Side-chain replacements in a nanobody modelled against ribosomal protein bL25

The starting design is a 121-residue nanobody that sits with its CDRs and part of its framework against the L25 domain of bL25, a large ribosomal subunit protein from an unclassified cyanobacterium. All structures and effects described here are computed, and none has been checked by experiment.

Target: MAAPTAQEISNKLEMFERDTTITPRKIRSIGLIPATIYGKHFEPMSIQVNAHDFQLMLQRGIRNFELNGCGKTIEAKVHQLQKVSTKEQVLHAEFLVTGK

Starting nanobody: QVQLQESGGGLVQAGGSLRLSCAASGTISSSSFMGWYRQAPGKEREFVAAINYDGRTAYADSVKGRFTISRDNAKNTVYLQMNSLKPEDTAVYYCAVLGYIPSSGNSYRYWGQGTQVTVSS

Predicted complex (target, then binder):
């Protein structure tokens, strides 16, 4: 029998359009992290991602992500993280586009 | 792939109550978020309430303490109990799901067609 997902460590992360009618605190309270994607020749995007999934991937050392959602697939790296200083909770992430 | 059907809207006097339901059909990922938005005539659509897959909730300040969102995971249904209704709550209420489509890698916000809530003074 094989492990269900054999050795693959996925760098794929769902993203959703940022809902600007909801404060970041409320977004976090339901398990999402607000984030920004930017880059050269890239119209900046405000998004939100699953907090549990993202933080687990970061814990596993993943820093290069394939962001899927909003009708797009974007390759990007984590450029900045804003964290609670006494916890591993991520408050905001900035992704820098690495591919096209 | 996800279809949303709202029900429970109607006409009610100020101070009254209504309970909205939204049944989702199709495949919803375990990381899905469900919620309610509303749009009054001449205004932009605004957030009302959301509930995540593990039951955590968030509410707009204007409805906190009066509205309660709940979720029945077995039925893929979300409810909005609206108490102490005010004329200002008059709007079309839309159910929303943040869904994931694995085969395309796309995540979309799915919307229902809306249900009218009218609160008379």
């Amino acid at each position: 029998m094989a492990a269900p997902t054999a050795q693959e460590i996925s760098n794929k992360l769902e993203m959703f359009e940022r809902d600007t009618t909801i404060t970041p605190r409320k977004i976090r309270s339901i398990g999402l992290i607000p984030a920004t994607i930017y880059g050269k020749h890239f119209e900046p995007m405000s998004i939100q991602v699953n907090a549990h999934d993202f933080q687990l991937m970061l814990q596993r050392g993943i820093r290069n992500f394939e962001l899927n959602g909003c009708g797009k697939t974007i390759e990007a790296k984590v450029h900045q993280l804003q964290k609670v200083s006494t916890k591993e909770q991520v408050l905001h992430a900035e992704f820098l586009v690495t591919g096209k | 792939q996800v279809q949303l059907q709202e029900s429970g809207g109607g006409l009610v006097q100020a101070g009254g109550s209504l309970r909205l339901s939204c049944a989702a059909s199709g495949t919803i990922s375990s990381s899905s978020f469900m919620g309610w938005y509303r749009q009054a005539p001449g205004k932009e659509r605004e957030f009302v309430a959301a509930i995540n897959y593990d039951g955590r909730t968030a509410y707009a300040d204007s409805v906190k303490g009066r509205f309660t969102i709940s979720r029945d995971n077995a039925k893929n249904t979300v409810y909005l109990q609206m108490n102490s209704l005010k004329p200002e709550d008059t709007a079309v209420y839309y159910c929303a799901v943040l869904g994931y489509i694995p085969s395309s890698g796309n995540s979309y916000r799915y919307w229902g067609q809306g249900t009218q809530v009218t609160v008379s003074s």

Numbering is sequential along each chain, not by an antibody scheme. The nanobody's Phe33 and Asn52 rest on target Ile30, while its Leu98 and Ser107 meet target Phe16. Its Tyr37 and Arg109 engage target Asp19, and its Asp61 pairs with target Lys26. Each candidate is compared with the parent sequence, the best design up to that point.

Candidate 1. The CDR3 replacement p.Asn106Asp is predicted to be deleterious. Asn106 grazes target Gly69, Gly71 and Lys72, and the variant has no reliable pose. Losing the amide's hydrogen-bond donor may matter, but such light contacts do not settle the cause.

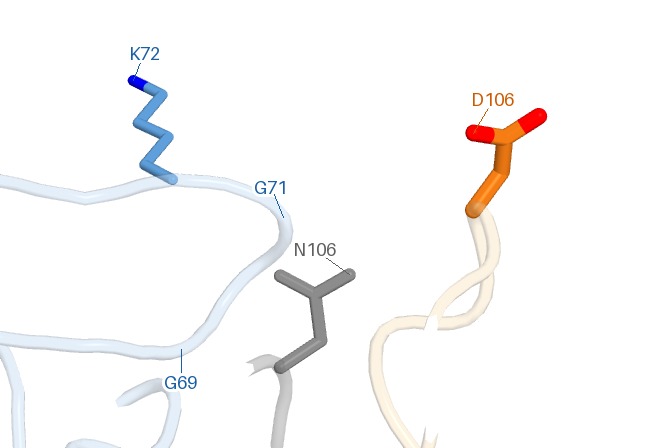
p.Asn106Asp is overlaid on the parent pose near target Gly69, Gly71 and Lys72, with the old side chain gray, the new one orange and target residues blue. These views use one predicted model apiece and draw its polar contacts as dashes; the description keeps to bonds found in a majority of the models.

Candidate 2. For p.Tyr100Trp, also in CDR3, the prediction is deleterious. Tyr100 lies against target Glu14, whereas the tryptophan variant cannot be placed with confidence. The larger indole may fit this surface poorly.

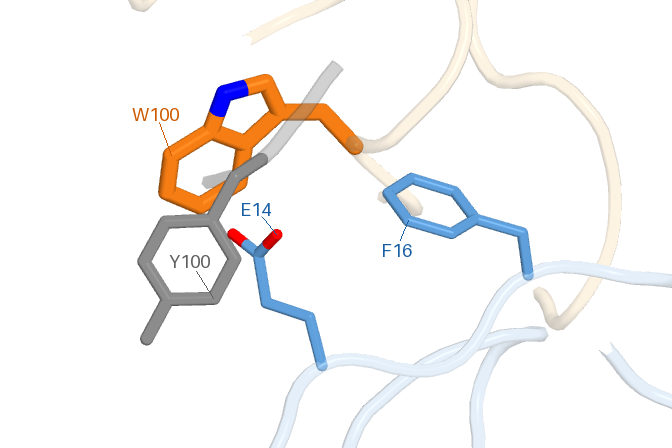
p.Tyr100Trp is overlaid on the parent pose beside target Glu14 and Phe16.

Candidate 3. Next door, p.Gly99Ile is predicted to be deleterious. Gly99 only brushes target Phe16, and isoleucine leaves the binding mode uncertain. A β-branched side chain might restrict the loop's backbone unfavorably.

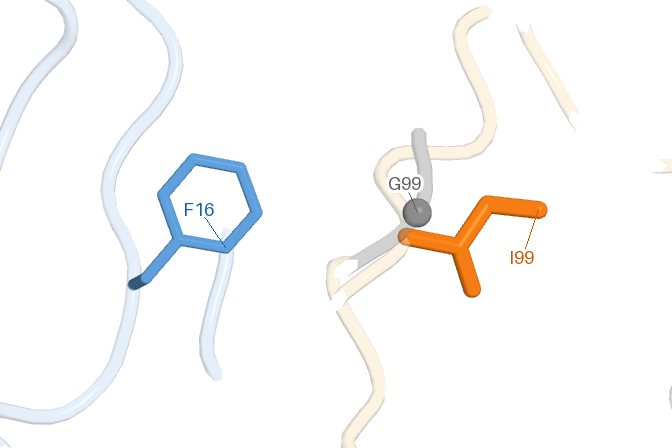
p.Gly99Ile is shown with target Phe16.

Candidate 4. Together, p.Phe33Ile in CDR1 and p.Tyr108His in CDR3 are predicted to be neutral, so the parent sequence stays. Isoleucine preserves the hydrophobic packing on target Ile30 and Leu32. Histidine gives up the tyrosine's contact with target Gly71, and the nanobody's Tyr37 stops packing against target Asp19, at little apparent net cost.

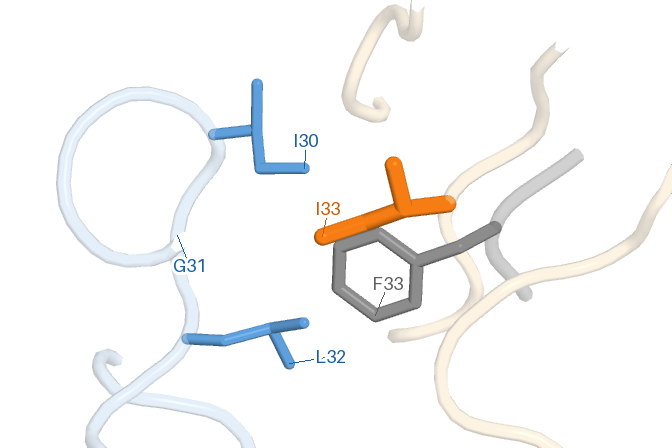
p.Phe33Ile is shown with target Ile30, Gly31 and Leu32.

Candidate 5. A deleterious effect is predicted for p.Tyr108Pro. Tyr108 leans on target Gly71, and with proline no dependable pose emerges. Since the histidine variant loses that contact without evident harm, the likelier problem is proline's rigid backbone and missing amide hydrogen.

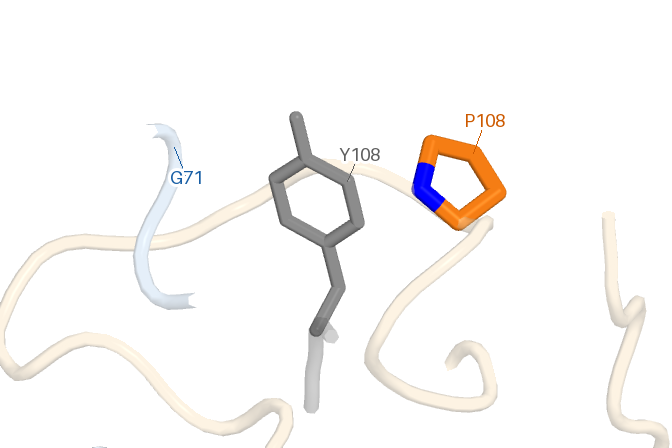
p.Tyr108Pro is overlaid on the parent pose next to target Gly71.

Candidate 6. Combining p.Ser31Tyr in CDR1 with p.Asn52Asp in CDR2 is predicted to be strongly deleterious. Ser31 hydrogen-bonds to target Glu14, and Asn52 both packs on target Ile30 and bonds to its backbone. The variant has no trustworthy pose. Aspartate cannot donate a hydrogen bond as asparagine does, but either replacement could be responsible.

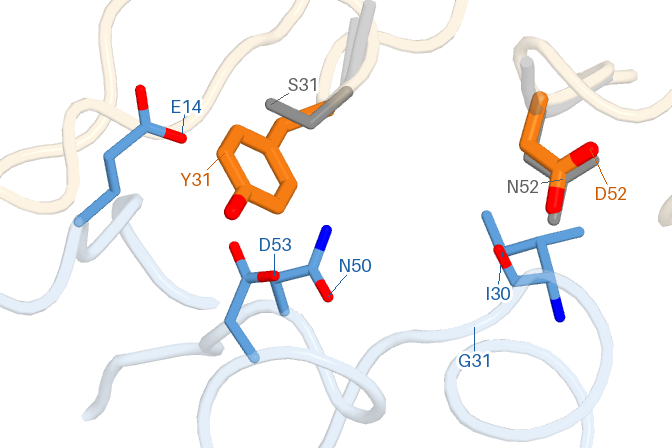
p.Ser31Tyr and p.Asn52Asp are overlaid on the parent pose near target Glu14, Ile30, Asn50 and Asp53.

Candidate 7. The pair p.Phe33Tyr in CDR1 and p.Gly105Arg in CDR3 is predicted to be beneficial. Tyr33 keeps the packing on target Ile30 and Leu32, extends it to Ile22 and hydrogen-bonds to Asp19. Where glycine only skimmed target Asn68 and Gly69, Arg105 reaches a salt bridge with Glu66, despite the like charge of nearby target Lys12. The nanobody's Asn106 also gains a bond to the target's Gly71 backbone. Either replacement could contribute, and both enter the parent sequence.

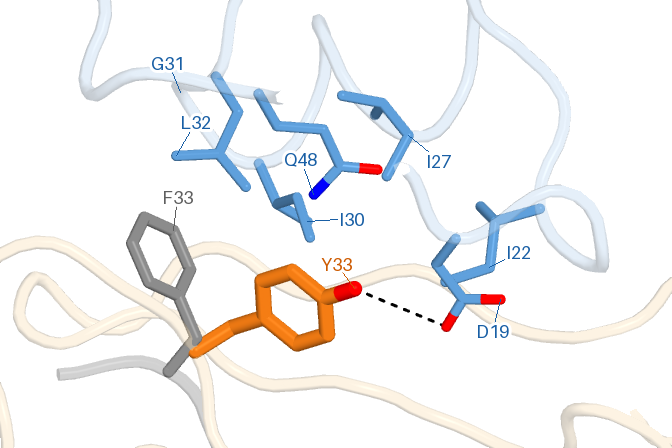
p.Phe33Tyr is shown with target Asp19, Ile22, Ile30 and Leu32.

Candidate 8. In CDR3, p.Ser107Ala is predicted to be strongly deleterious. In this parent Ser107 lightly touches target Gly69 and Cys70, while alanine makes no lasting contact. The nanobody's Arg105 and Asn106 also lose their bonds to target Glu66 and Gly71, which suggests that the serine hydroxyl helps position this whole stretch of loop.

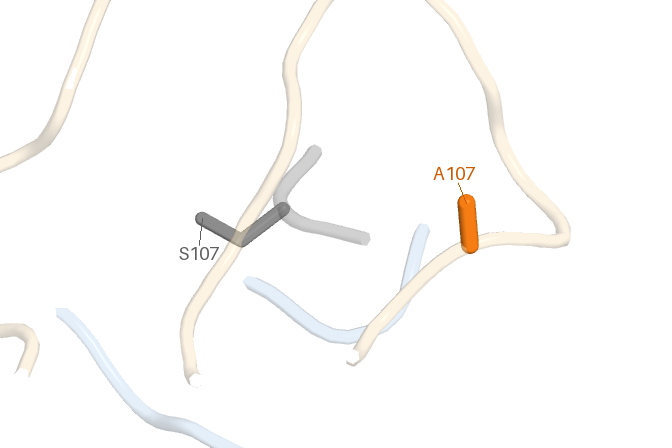
p.Ser107Ala is shown with the parent overlaid on the variant's pose and no target residue close enough to draw.

Candidate 9. Further along CDR3, p.Arg109Asn is predicted to be deleterious. Arg109 now just reaches target Glu17 and Asp19, and the shorter, uncharged asparagine holds neither. The salt bridge from Arg105 to target Glu66 also disappears. Positive charge near this acidic loop may help keep CDR3 seated.

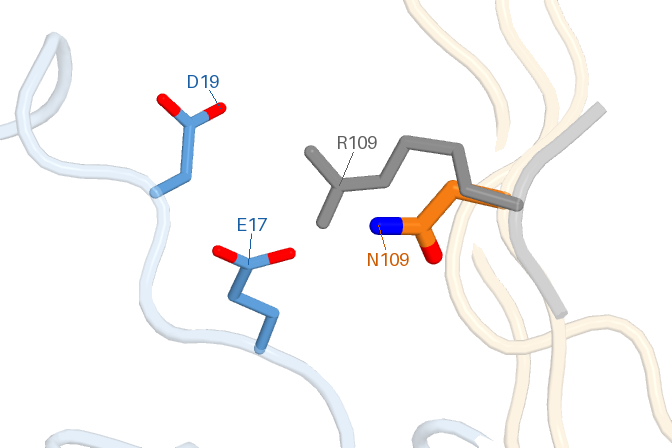
p.Arg109Asn is shown with target Glu17 and Asp19.

Candidate 10. A strongly beneficial effect is predicted for p.Gly99Phe with p.Tyr100Phe in CDR3. Gly99 has no persistent contact in the parent, and Phe99 merely grazes target Phe16. Tyr100 had only a marginal contact with target Glu14, whereas Phe100 packs against Glu14, Phe16 and Asn68. Without a hydroxyl to accommodate, the ring may settle more closely, although Phe99 could also help by shaping the loop. Both are carried forward.

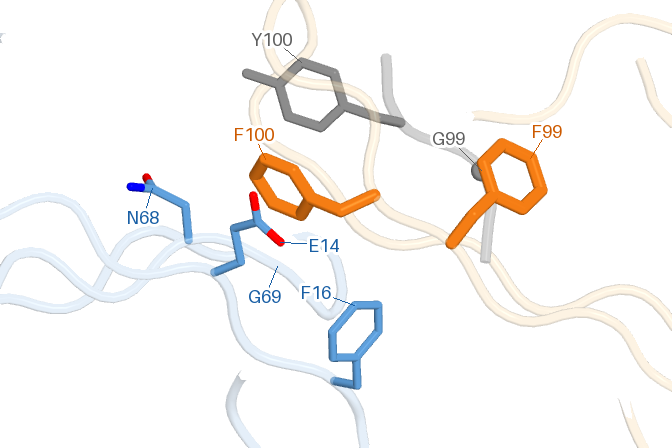
p.Gly99Phe and p.Tyr100Phe are shown with target Glu14, Phe16, Asn68 and Gly69.

Candidate 11. The CDR3 pair p.Phe100Tyr and p.Arg105Asp is predicted to be strongly deleterious. Tyr100 loses the phenylalanine's packing, while Asp105 forfeits the salt bridge to target Glu66, which it would probably repel, and hardly touches Asn68. The nanobody's Asn106 and Ser107 lose contacts with target Cys70 and Phe16, respectively. Tyr33 regains target Asp19 and Ile22, apparently without compensating. The harm cannot be divided between the replacements.

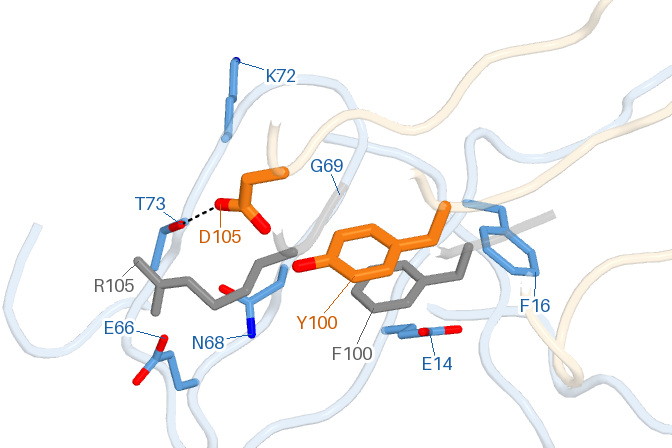
p.Phe100Tyr and p.Arg105Asp are shown with target Glu14, Phe16, Glu66 and Asn68.

Candidate 12. With p.Ser107Leu, the prediction is strongly deleterious. Ser107 now hydrogen-bonds to the backbone of target Met15 and Cys70 and nestles against Phe16, and the leucine variant finds no convincing pose. Leucine is bulkier and, like alanine, lacks the hydroxyl that this site seems to need.

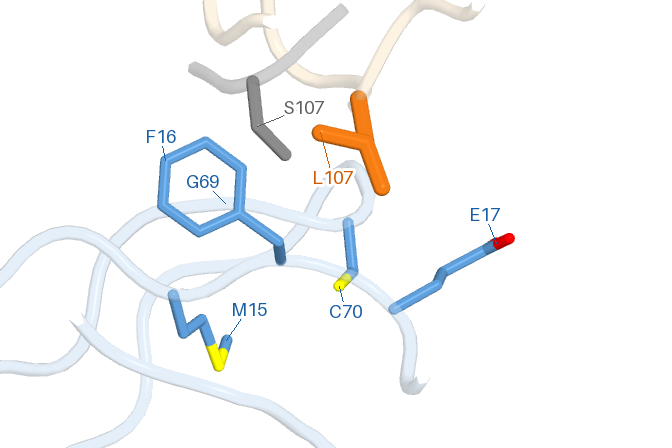
p.Ser107Leu is shown with target Met15, Phe16 and Cys70.

Candidate 13. The CDR3 replacement p.Leu98Ile is predicted to be deleterious. Both isomers pack on target Phe16, so the contacts do not explain the difference. Branching nearer the backbone may subtly alter the fit.

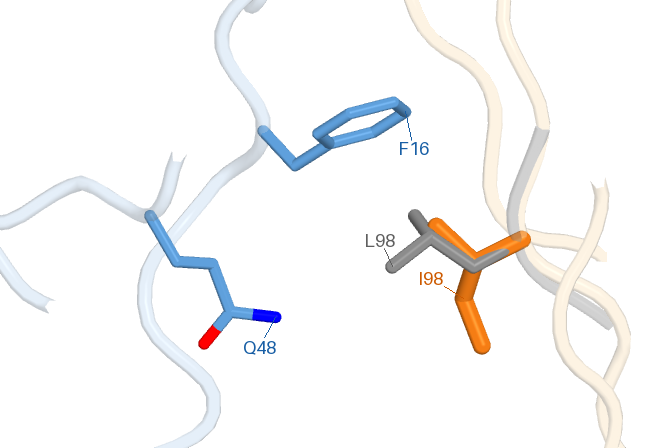
p.Leu98Ile is shown with target Phe16 and Gln48.

Candidate 14. Introducing p.Phe99Trp and p.Ser107Val into CDR3 is predicted to be strongly deleterious. Phe99 only brushes target Phe16, but Ser107 bonds to the target backbone at Met15 and Cys70, which a valine side chain cannot do. The variant's pose is unreliable. The serine's loss could suffice, leaving the tryptophan's effect unknown.

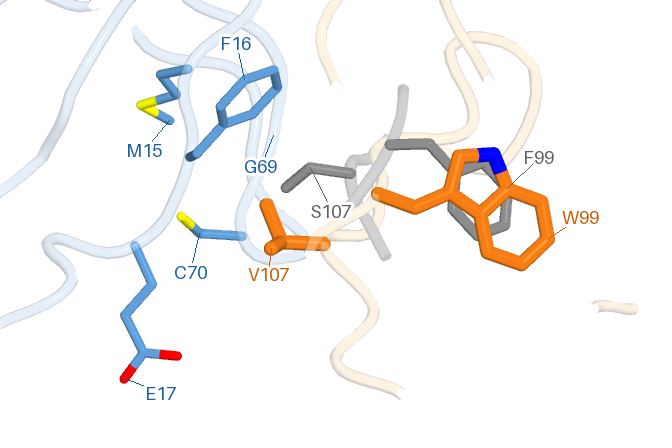
p.Phe99Trp and p.Ser107Val are shown with target Met15, Phe16 and Cys70.

Candidate 15. For p.Tyr53Pro in CDR2 with p.Ser107Asn in CDR3, a strongly deleterious effect is predicted. Neither residue at position 53 holds a steady contact. Asn107 keeps target Phe16 and the bond to Cys70, but not the bond to Met15. The nanobody's Phe100 and Arg105 come away from target Asn68, and the bridge to Glu66 breaks, despite new contacts with target Ser29, Ile30 and Gly71. Asparagine may be too long here, though proline could also distort CDR2.

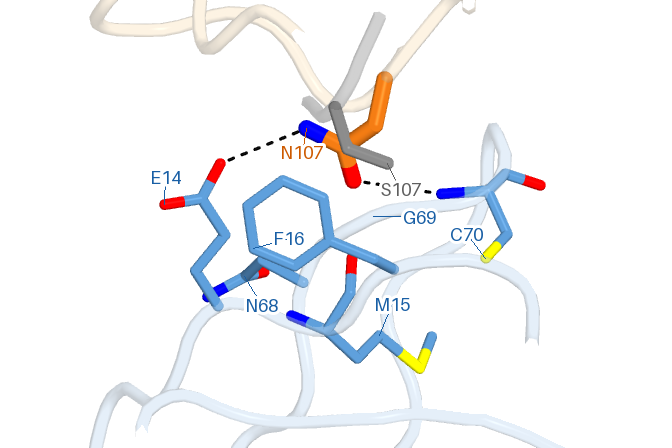
p.Ser107Asn is shown with target Met15, Phe16, Asn68 and Cys70.

Candidate 16. The CDR1 reversion p.Tyr33Phe is predicted to be strongly deleterious. Both rings pack on target Ile30 and Leu32, so the contacts do not account for the loss. This single replacement nevertheless isolates the hydroxyl as important in this parent, perhaps through polar bonds like that seen in candidate 7.

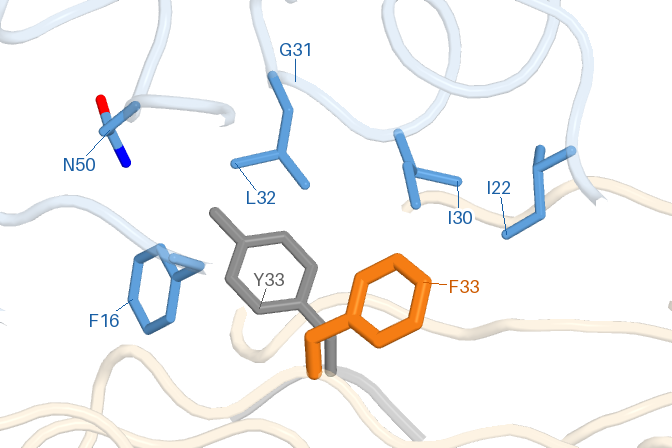
p.Tyr33Phe is shown with target Ile30, Leu32 and Asn50.

Candidate 17. In CDR1, p.Ser31Arg is predicted to be beneficial. Ser31 no longer has a stable partner, whereas the long, positive arginine forms a salt bridge with Asp53 on a target helix, a plausible source of the gain. The nanobody's Ala50 also packs on target Ile30, and its Thr57 makes a backbone hydrogen bond to target Ser29. Arg31 joins the parent sequence.

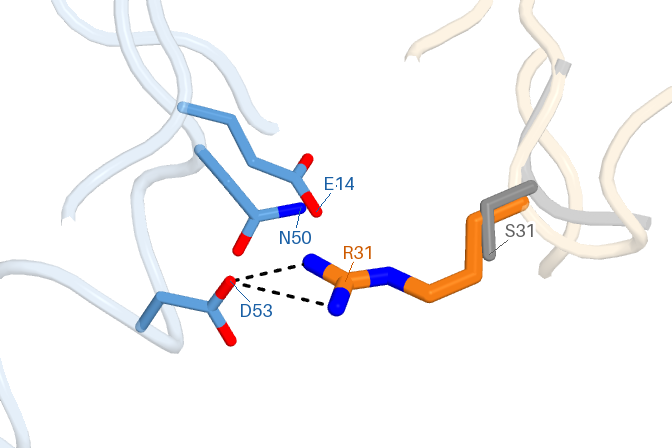
p.Ser31Arg is shown with target Glu14, Asn50 and Asp53.

Candidate 18. The CDR2 pair p.Tyr53Trp and p.Arg56Lys is predicted to be neutral and is not carried forward. Tyr53 hydrogen-bonds to target Asn50, which tryptophan only grazes. Arg56 bonds to the backbone of target Arg28 and Ser29, while lysine just skims Ser29 and Ile30. These bonds may add little net stability, perhaps because water can replace them.

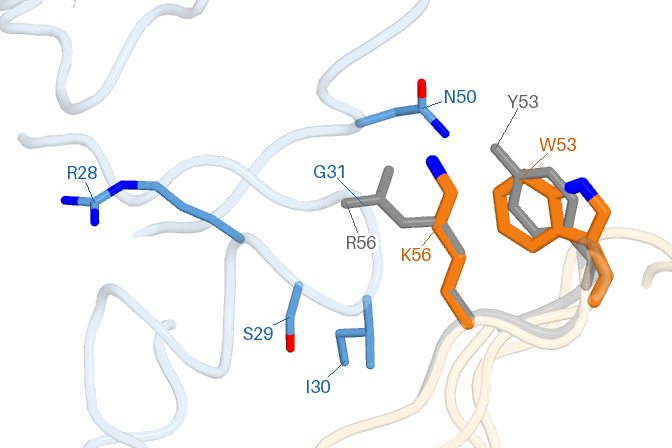
p.Tyr53Trp and p.Arg56Lys are shown with target Arg28, Ser29, Ile30 and Asn50.

The best design is candidate 17, carrying p.Ser31Arg, p.Phe33Tyr, p.Gly99Phe, p.Tyr100Phe and p.Gly105Arg. It is predicted to be a large improvement on the start, with a confidently modelled interface.

Final nanobody: QVQLQESGGGLVQAGGSLRLSCAASGTISSRSYMGWYRQAPGKEREFVAAINYDGRTAYADSVKGRFTISRDNAKNTVYLQMNSLKPEDTAVYYCAVLFFIPSSRNSYRYWGQGTQVTVSS

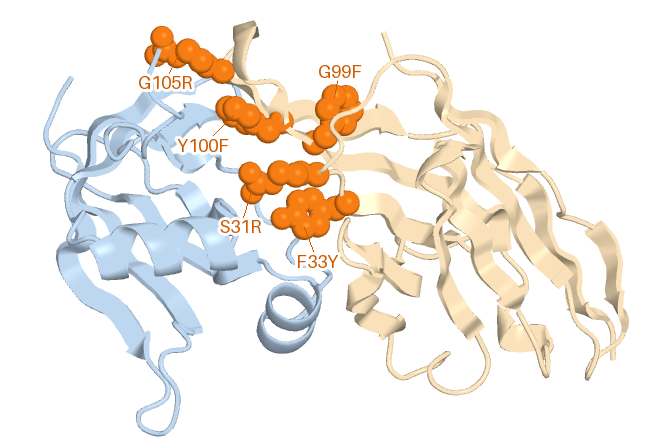
The final complex is shown with the target pale blue, the nanobody pale orange and side chains that differ from the start as orange spheres.

The predictions favor a binder that surrounds target Phe16 with leucine at 98, phenylalanine at 100 (introduced alongside Phe99) and tyrosine at 33, which finally also packs on target Leu32 and bonds to Asn50. Position 107 appears to need serine, small and polar enough to bond to the target backbone at Met15 and Cys70, with Asn106 bonding alongside it. Arginines at 31 and 105 suit target Asp53 and Glu66, and Arg109 is worth keeping. Asn52 and the framework's Tyr37, Phe47 and Asp61 complete the modelled interface, while positions 53 and 56 seem to tolerate conservative change.

The predictions argue against removing the hydroxyl at 33 or 107, and against isoleucine at 98 or 99, tryptophan at 100, aspartate at 106 and proline at 108. Aspartate at 52 or 105 is also suspect, though each appears only in combination with another replacement.